User: What chemical problem does this site on the PPC domain-containing protein from an unclassified Oscillibacter pose?

Model: It mixes tyrosines and other nonpolar side chains with acidic groups and exposed backbone, so a binder must cover greasy surface while satisfying nearby polar atoms. All structures and outcomes here are computed predictions, not measurements.

User: These are the target and the starting 84-residue minibinder.

Target: MDKAIARISRVLVLRLCRGEDIMGSIRAACEEHNIRAACIMSMVGSVQEAVFYDPRPDDSNPAGISYGDPLYVRYPAELISAHGEINILENGERSIHVHAAFADSEGRVSGGHLMGEGNKALNTVNIFIGIMDEVEFGVKYDPVLQAPCFCPREAKTT

Binder: GYDPADLAKKTKEELRAELDRLLQGQVAAERAGDRPAQHEFQRAAFRVGKALRKVLSPEERKGLVSDDDFLRKFTQTVRERAAQ

Predicted structure:
Amino acid sequence: MDKAIARISRVLVLRLCRGEDIMGSIRAACEEHNIRAACIMSMVGSVQEAVFYDPRPDDSNPAGISYGDPLYVRYPAELISAHGEINILENGERSIHVHAAFADSEGRVSGGHLMGEGNKALNTVNIFIGIMDEVEFGVKYDPVLQAPCFCPREAKTT
Amino acid sequence: GYDPADLAKKTKEELRAELDRLLQGQVAAERAGDRPAQHEFQRAAFRVGKALRKVLSPEERKGLVSDDDFLRKFTQTVRERAAQ
């Protein structure tokens, strides 16, 4: 287990207008405010469209899973839950990792790992982002998974 | 097709070329408002991207955490060329 204690210093609040892309807007806001470590605390609203993917059993992989094809929300839909993190990849770029759930007009719930584009607000989407100090969210190779994985590390500065 | 077994037989260069072609199709379908075609290209590109990621060297994989992070860079490049 990797662990770190962080401080939430401020909350960045975004209100997306109709047609704005959820993941692109988060990325642009993080670039504007130079956010390097954060949590997606919540999102609430409705979407015109969203695209996500989910794991499937796969015994051919060391992890025992692989990811299936992109899946799409049934329009129109409520964005009823979303959570995630913002971290820095080894190449210095931001990764915005969000899992989300949607309810369609029949109340069926679907969701998964939200793709980095193709997720657009219908009327509005409100996003609450906890900016984290005293921590770095990096990447560390996991030899069991044979993959780079999110790794929190304490930092002594704010 | 785009079955994992068939893709596993392709070279890195073949997979890069196919991914670029599929993403061009995805962007073109999006611009035309053809959602079914856009989604078909997107599903194929996701499969090819996963196969390409498996054959990258450790240096080429450096910092890539998700299949989506990997694909987004290629998609951005295609969108930039299409805007010229």
């Amino acid at each position: 287990m990797d662990k770190a204690i962080a401080r939430i210093s401020r909350v960045l609040v975004l209100r997306l207008c109709r047609g704005e892309d959820i993941m692109g807007s988060i990325r642009a806001a993080c670039e504007e405010h130079n956010i390097r470590a954060a949590c997606i605390m919540s999102m609430v609203g409705s979407v015109q469209e969203a695209v996500f993917y989910d794991p499937r059993p796969d015994d051919s992989n060391p992890a025992g899973i692989s990811y299936g094809d992109p899946l799409y929300v049934r329009y129109p839909a409520e964005l009823i839950s979303a959570h995630g993190e913002i971290n820095i990849l080894e190449n210095g770029e931001r990764s915005i990792h969000v899992h989300a759930a949607f309810a369609d007009s029949e109340g069926r719930v679907s969701g998964g790992h939200l793709m980095g584009e193709g997720n657009k607000a219908l009327n509005t989407v409100n996003i609450f982002i906890g900016i984290m100090d005293e921590v770095e969210f990096g990447v560390k190779y996991d030899p069991v998974l044979q993959a780079p994985c999110f790794c929190p590390r304490e930092a002594k500065t704010t | 097709g785009y079955d994992p077994a068939d893709l596993a037989k392709k070279t890195k260069e073949e997979l890069r070329a196919e991914l670029d072609r599929l993403l061009q199709g995805q962007v073109a379908a999006e611009r035309a408002g053809d959602r079914p075609a856009q989604h078909e290209f997107q599903r194929a590109a996701f499969r090819v991207g996963k196969a390409l990621r498996k054959v990258l060297s450790p240096e080429e994989r450096k910092g890539l955490v998700s299949d989506d992070d990997f694909l987004r860079k290629f998609t951005q490049t295609v969108r930039e060329r299409a805007a010229q």

What does mutating binder Phe46 to Ile do?

Model: It is predicted to be deleterious. Both side chains pack from helix 3 against target Tyr53, Pro70 and Met115, but the smaller, branched Ile probably covers this nonpolar patch less well. Binder Arg35 also loses its salt bridge to target Glu49.

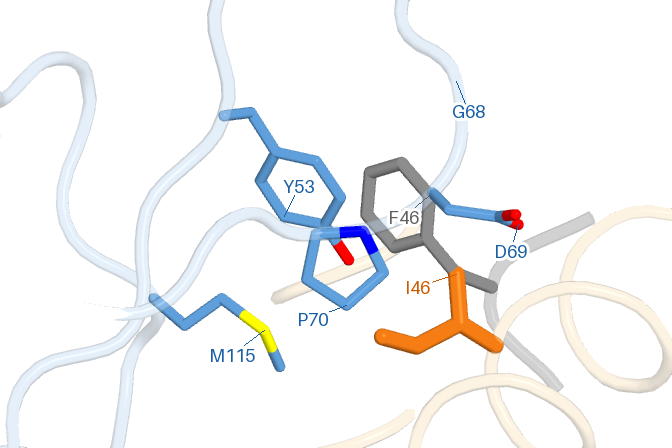
Phe46 to Ile near target Tyr53, Pro70 and Met115, with the old side chain gray, the new one orange and target residues blue. The close-ups each come from a single predicted structure, whose polar contacts are dashed; the discussion ignores those that don't recur across predictions.

User: What about Ser66 to Ala?

Model: The predicted effect is neutral. Either loop residue only grazes target Tyr53 and His113. Binder Asp68 gains hydrogen bonds to both, without evident benefit.

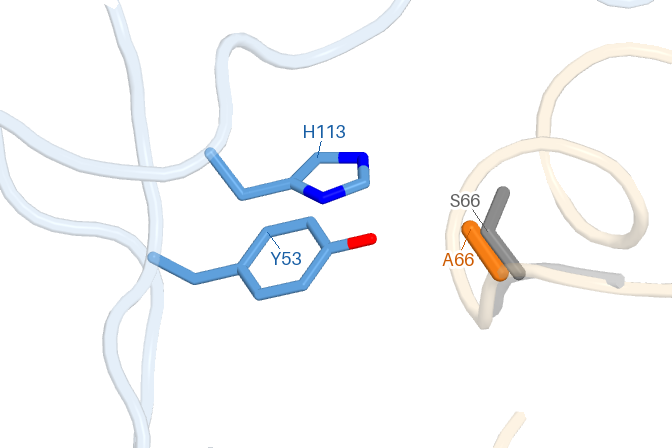
Ser66 to Ala beside target Tyr53 and His113.

User: And Arg72 to Asp, in helix 5?

Model: This variant is predicted to bind more weakly. Asp replaces a like-charge contact with target Arg27 by a salt bridge, which looks attractive, while binder Arg43 stops packing on target Asp69. The contacts do not clearly explain the decline.

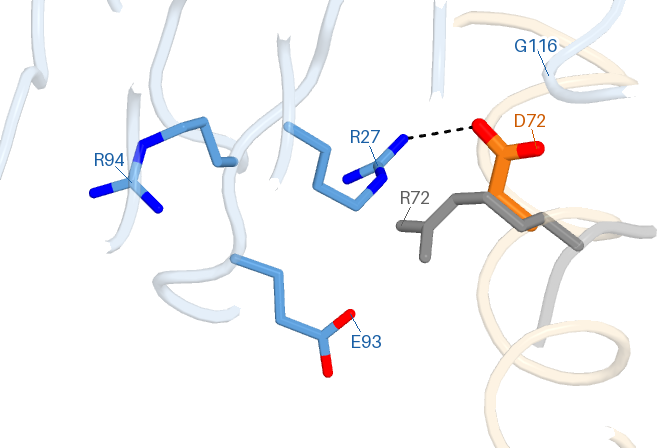
Arg72 to Asp with target Arg27, Glu93 and Gly116.

User: How does Arg72 to Pro fare?

Model: Weaker binding is predicted. Pro leaves target Arg27 for Gly116, and binder Phe46 and Asp68 both lose their packing on target Met115. Lacking a backbone NH, proline may distort the helix and shift those residues.

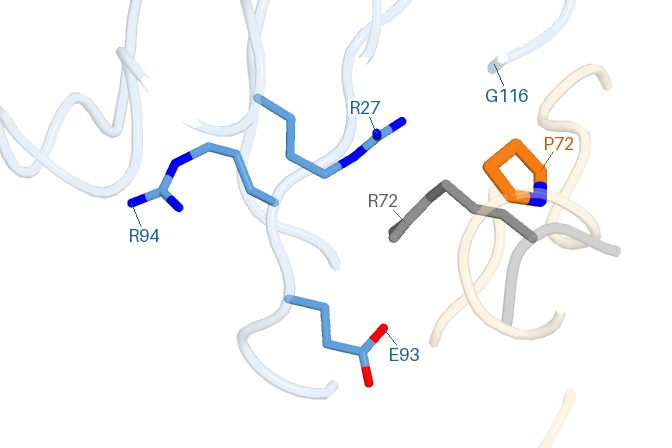
Arg72 to Pro with target Arg27, Glu93 and Gly116.

User: What happens with Lys62 to Gly?

Model: It is predicted to be neutral. Lys in helix 4 rests on target Glu90, whereas Gly merely brushes target Asn91. Binder Gly63 also loses its backbone hydrogen bond to that glutamate, so these contacts seem dispensable.

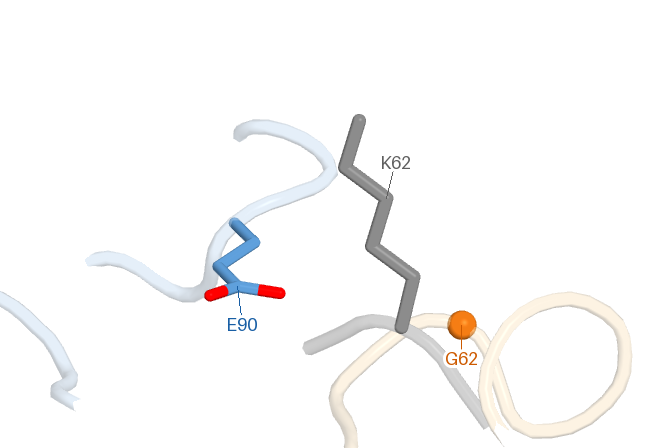
Lys62 to Gly near target Glu90.

User: And binder Asp69 to Glu?

Model: Predicted binding is about the same. This helix 5 residue gives up a hydrogen bond to target Ser95 and only skims target Arg94, suggesting that the bond contributes little.

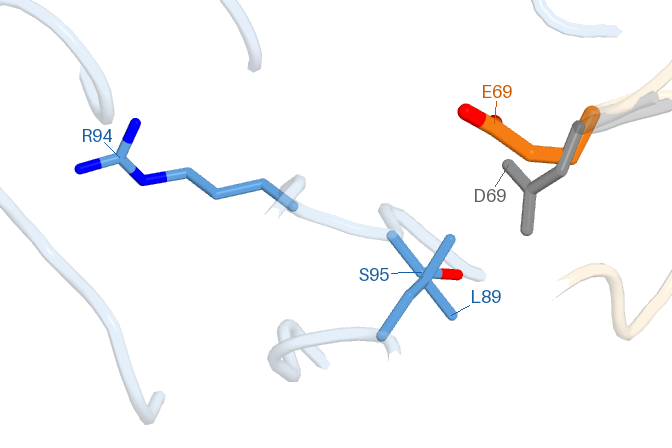
Asp69 to Glu near target Arg94 and Ser95.

User: What about Arg35 to Lys, Arg72 to Met and Thr75 to Val together?

Model: The combination is predicted to be beneficial and becomes the parent sequence. Lys35 keeps the salt bridge to target Glu49, though it lies near the like-charged target Lys120. Met72 leaves target Arg27 and packs on Gly116, while Val75, like Thr, hardly reaches target Glu117. Binder Gln26 gains a hydrogen bond to that glutamate, and binder Lys73 loses its salt bridge to target Glu93.

Met may relieve repulsion while preserving the helix, but no mutation here can be credited alone.

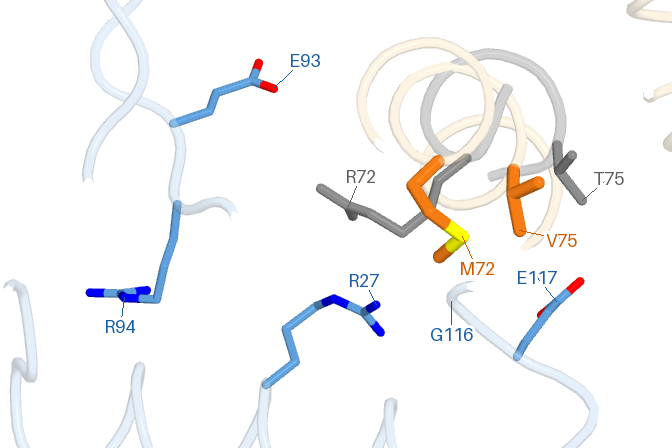
Arg72 to Met and Thr75 to Val with target Arg27, Gly116 and Glu117.

User: What does Leu71 to Tyr do?

Model: This variant is predicted to bind more tightly, so it is carried forward. Leu in helix 5 scarcely reaches target Met115, whereas Tyr packs against it, plausibly because a broad aromatic ring suits methionine's polarizable side chain. Binder Met72 adds packing on target Glu117, binder Val65 reaches target Pro148, and the Lys73 salt bridge returns.

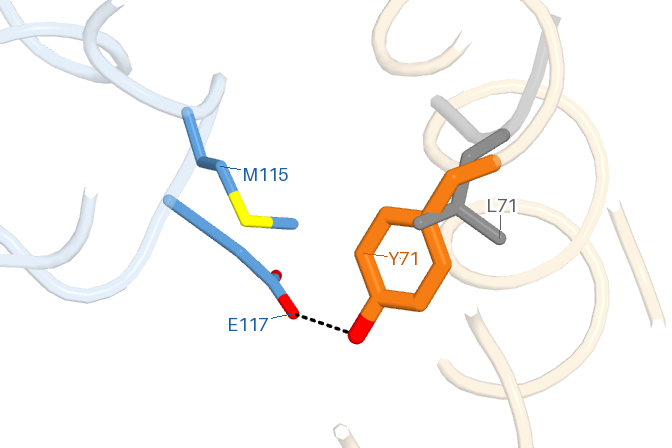
Leu71 to Tyr beside target Met115 and Glu117.

User: And Asp67 to Asn, Asp68 to Glu and Gln76 to Ser together?

Model: They are predicted to be deleterious. In the binder's loop, Asn67 still packs on target Tyr53. Glu68 keeps the backbone-mediated hydrogen bonds to target Tyr53 and Gly116 and adds packing on His113 and Gly116. Ser76 loses a faint contact with target Arg27. Binder Met72 parts from target Glu117 and the Lys73 salt bridge breaks, so the longer Glu may be displacing helix 5.

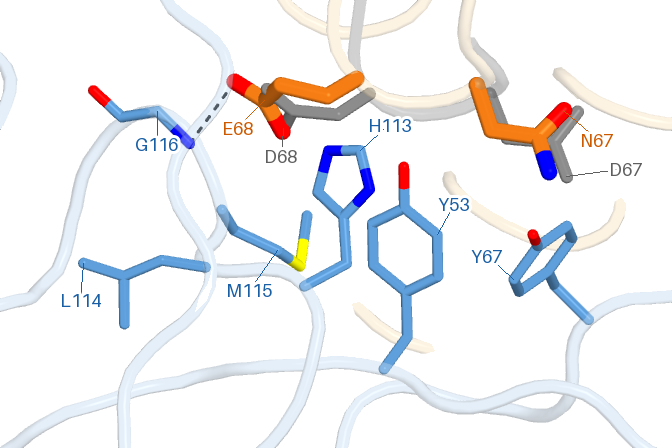
Asp68 to Glu and Asp67 to Asn with target Tyr53, His113, Met115 and Gly116.

User: What about Asp67 to Asn alone?

Model: By itself, it is predicted to be neutral. Packing on target Tyr53 persists, although the Lys73 salt bridge again disappears. That points to Glu68, Ser76 or the combination as the previous variant's problem.

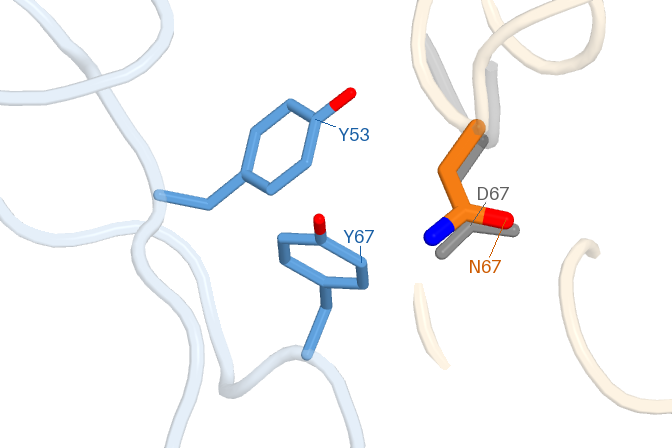
Asp67 to Asn beside target Tyr53 and Tyr67.

User: How does Lys62 to Ala fare?

Model: No clear change is predicted. Ala packs on target Asn91 instead of Glu90, and binder Val65 loses contact with target Leu89 and Pro148. As with Gly, the long positive side chain appears unnecessary.

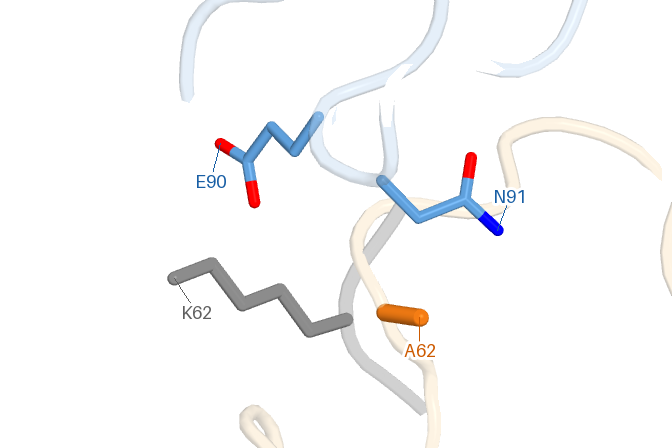
Lys62 to Ala near target Glu90 and Asn91.

User: And Val65 to Ala?

Model: This mutation is predicted to be neutral. Val in the loop packs on target Leu89, Val139 and Pro148, while Ala only grazes Leu89. Despite its hydrophobic character, this patch seems to contribute little.

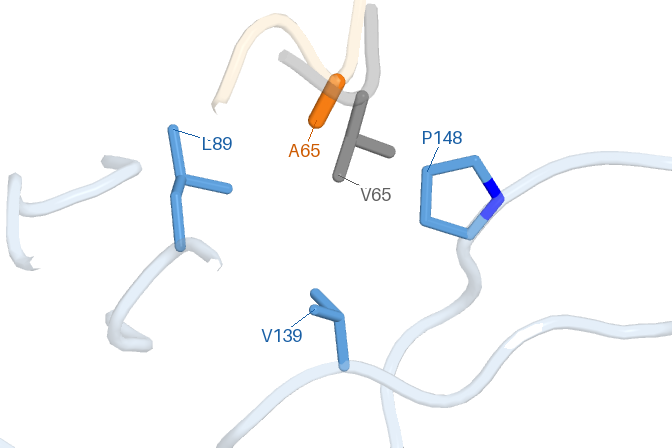
Val65 to Ala with target Leu89, Val139 and Pro148.

User: What happens with Gln26 to Met, His39 to Asn and Lys50 to Val?

Model: The variant is predicted to bind far more weakly. Met26 in helix 2 loses the hydrogen bond to target Glu117, while Asn39 still packs on target Tyr72. Val50 in helix 3 loses the hydrogen bond to the backbone of target Tyr67, along with an apparently unfavorable approach to target Arg56. Binder Asp67 and Val75 also shed packing contacts. Removing hydrogen-bond donors is a plausible cause, but the mutations' effects cannot be separated.

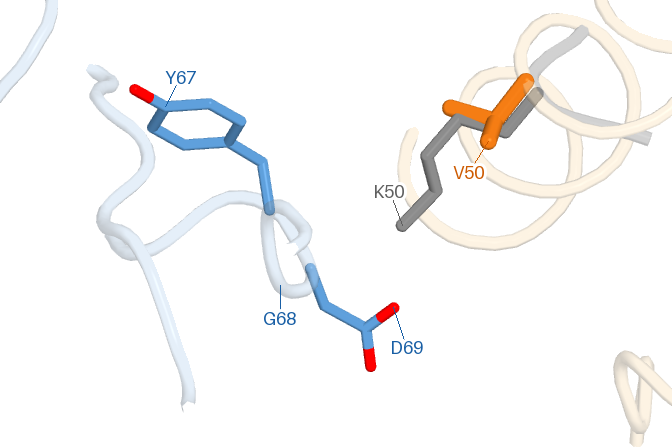
Lys50 to Val near target Tyr67, Gly68 and Asp69.

User: What about Gln42 to Arg?

Model: The prediction is neutral. Both residues hydrogen-bond from helix 3 to target Tyr72. Arg trades packing on that tyrosine for target Val51, Pro70 and Met115, while binder Arg43 leaves Pro70, so gains and losses may cancel.

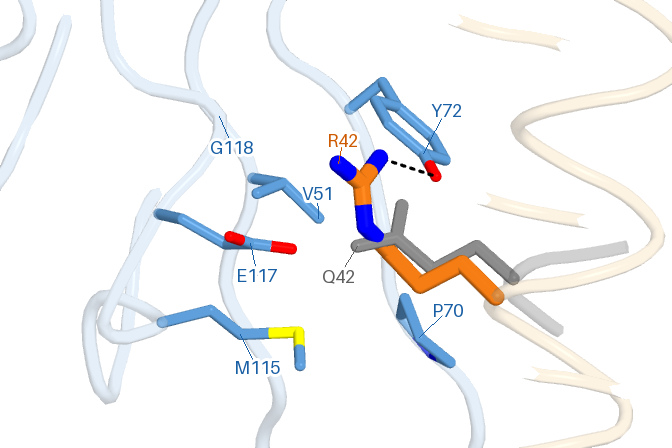
Gln42 to Arg with target Val51, Pro70, Tyr72 and Met115.

User: And His39 to Glu?

Model: Binding is expected to stay about level. Glu keeps the packing on target Tyr72 and adds a backbone hydrogen bond to it, while the Lys73 salt bridge is lost. This helix 3 position apparently does not need a ring.

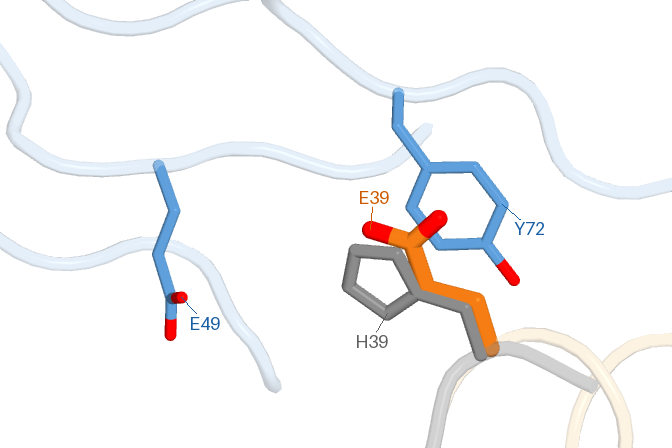
His39 to Glu near target Glu49 and Tyr72.

User: What does Phe70 to Leu do?

Model: It is predicted to be beneficial and joins the parent sequence. Neither side chain in helix 5 makes lasting contact with the target. However, binder Asp67 gains a backbone hydrogen bond to target Tyr53 and packing on Tyr67, and binder Asp68 adds a hydrogen bond to Tyr53. Binder Lys50 also leaves target Arg56, while contacts with target Val139 and Ser95 lapse. Altered packing within the binder may seat the loop better.

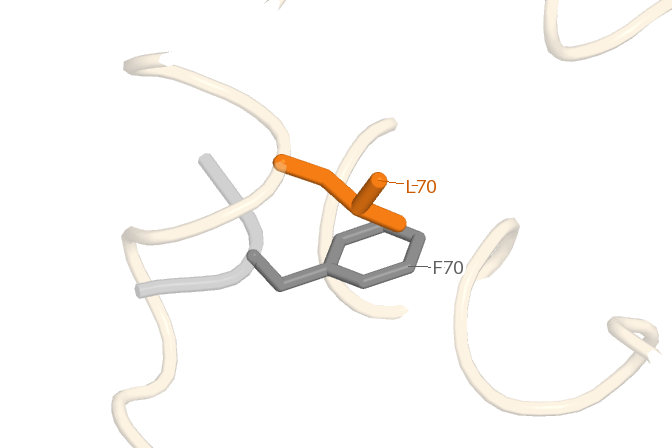
Phe70 to Leu, with no target residue close enough to be drawn.

User: Which design is best overall?

Model: The one combining Arg35 to Lys, Phe70 to Leu, Leu71 to Tyr, Arg72 to Met and Thr75 to Val. It is predicted to bind far more tightly than the start, with a confidently modelled interface.

Final binder: GYDPADLAKKTKEELRAELDRLLQGQVAAERAGDKPAQHEFQRAAFRVGKALRKVLSPEERKGLVSDDDLYMKFVQTVRERAAQ

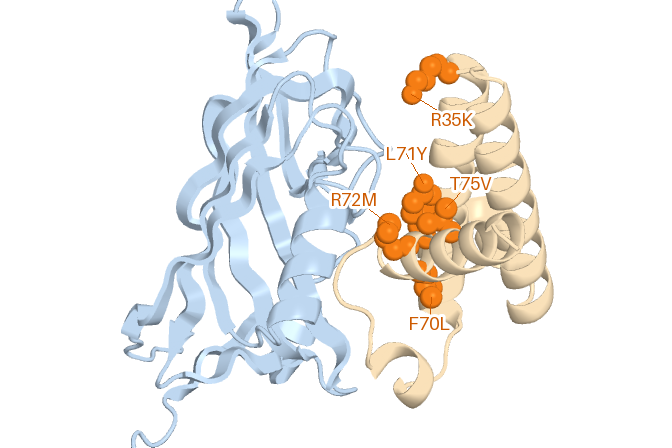
The final complex, with the target pale blue, the binder pale orange and side chains that differ from the start as orange spheres.

User: So what does this target want from a binder?

Model: The predictions favor aromatic side chains around target Met115: binder Phe46, which also covers target Tyr53 and Pro70, and binder Tyr71, which also hydrogen-bonds to target Glu117. They favor Leu over Phe at binder position 70. Beside target Tyr53 and Gly116, the best design keeps the short binder Asp68 and adds the uncharged Met72, though neither preference is isolated.

Around this center, binder Lys35, Arg47, Lys73 and Arg79 pair with target Glu49, Asp69, Glu93 and Glu117, respectively, although the Lys73 bridge seems expendable. Binder positions 39, 42, 62, 65, 66, 67 and 69 tolerate the single mutations tried.

The predictions disfavor Ile at binder position 46, Asp or Pro at 72, and Glu68 combined with Asn67 and Ser76. They weigh most heavily against replacing the hydrogen-bond donors Gln26 and Lys50 with nonpolar residues alongside His39 to Asn.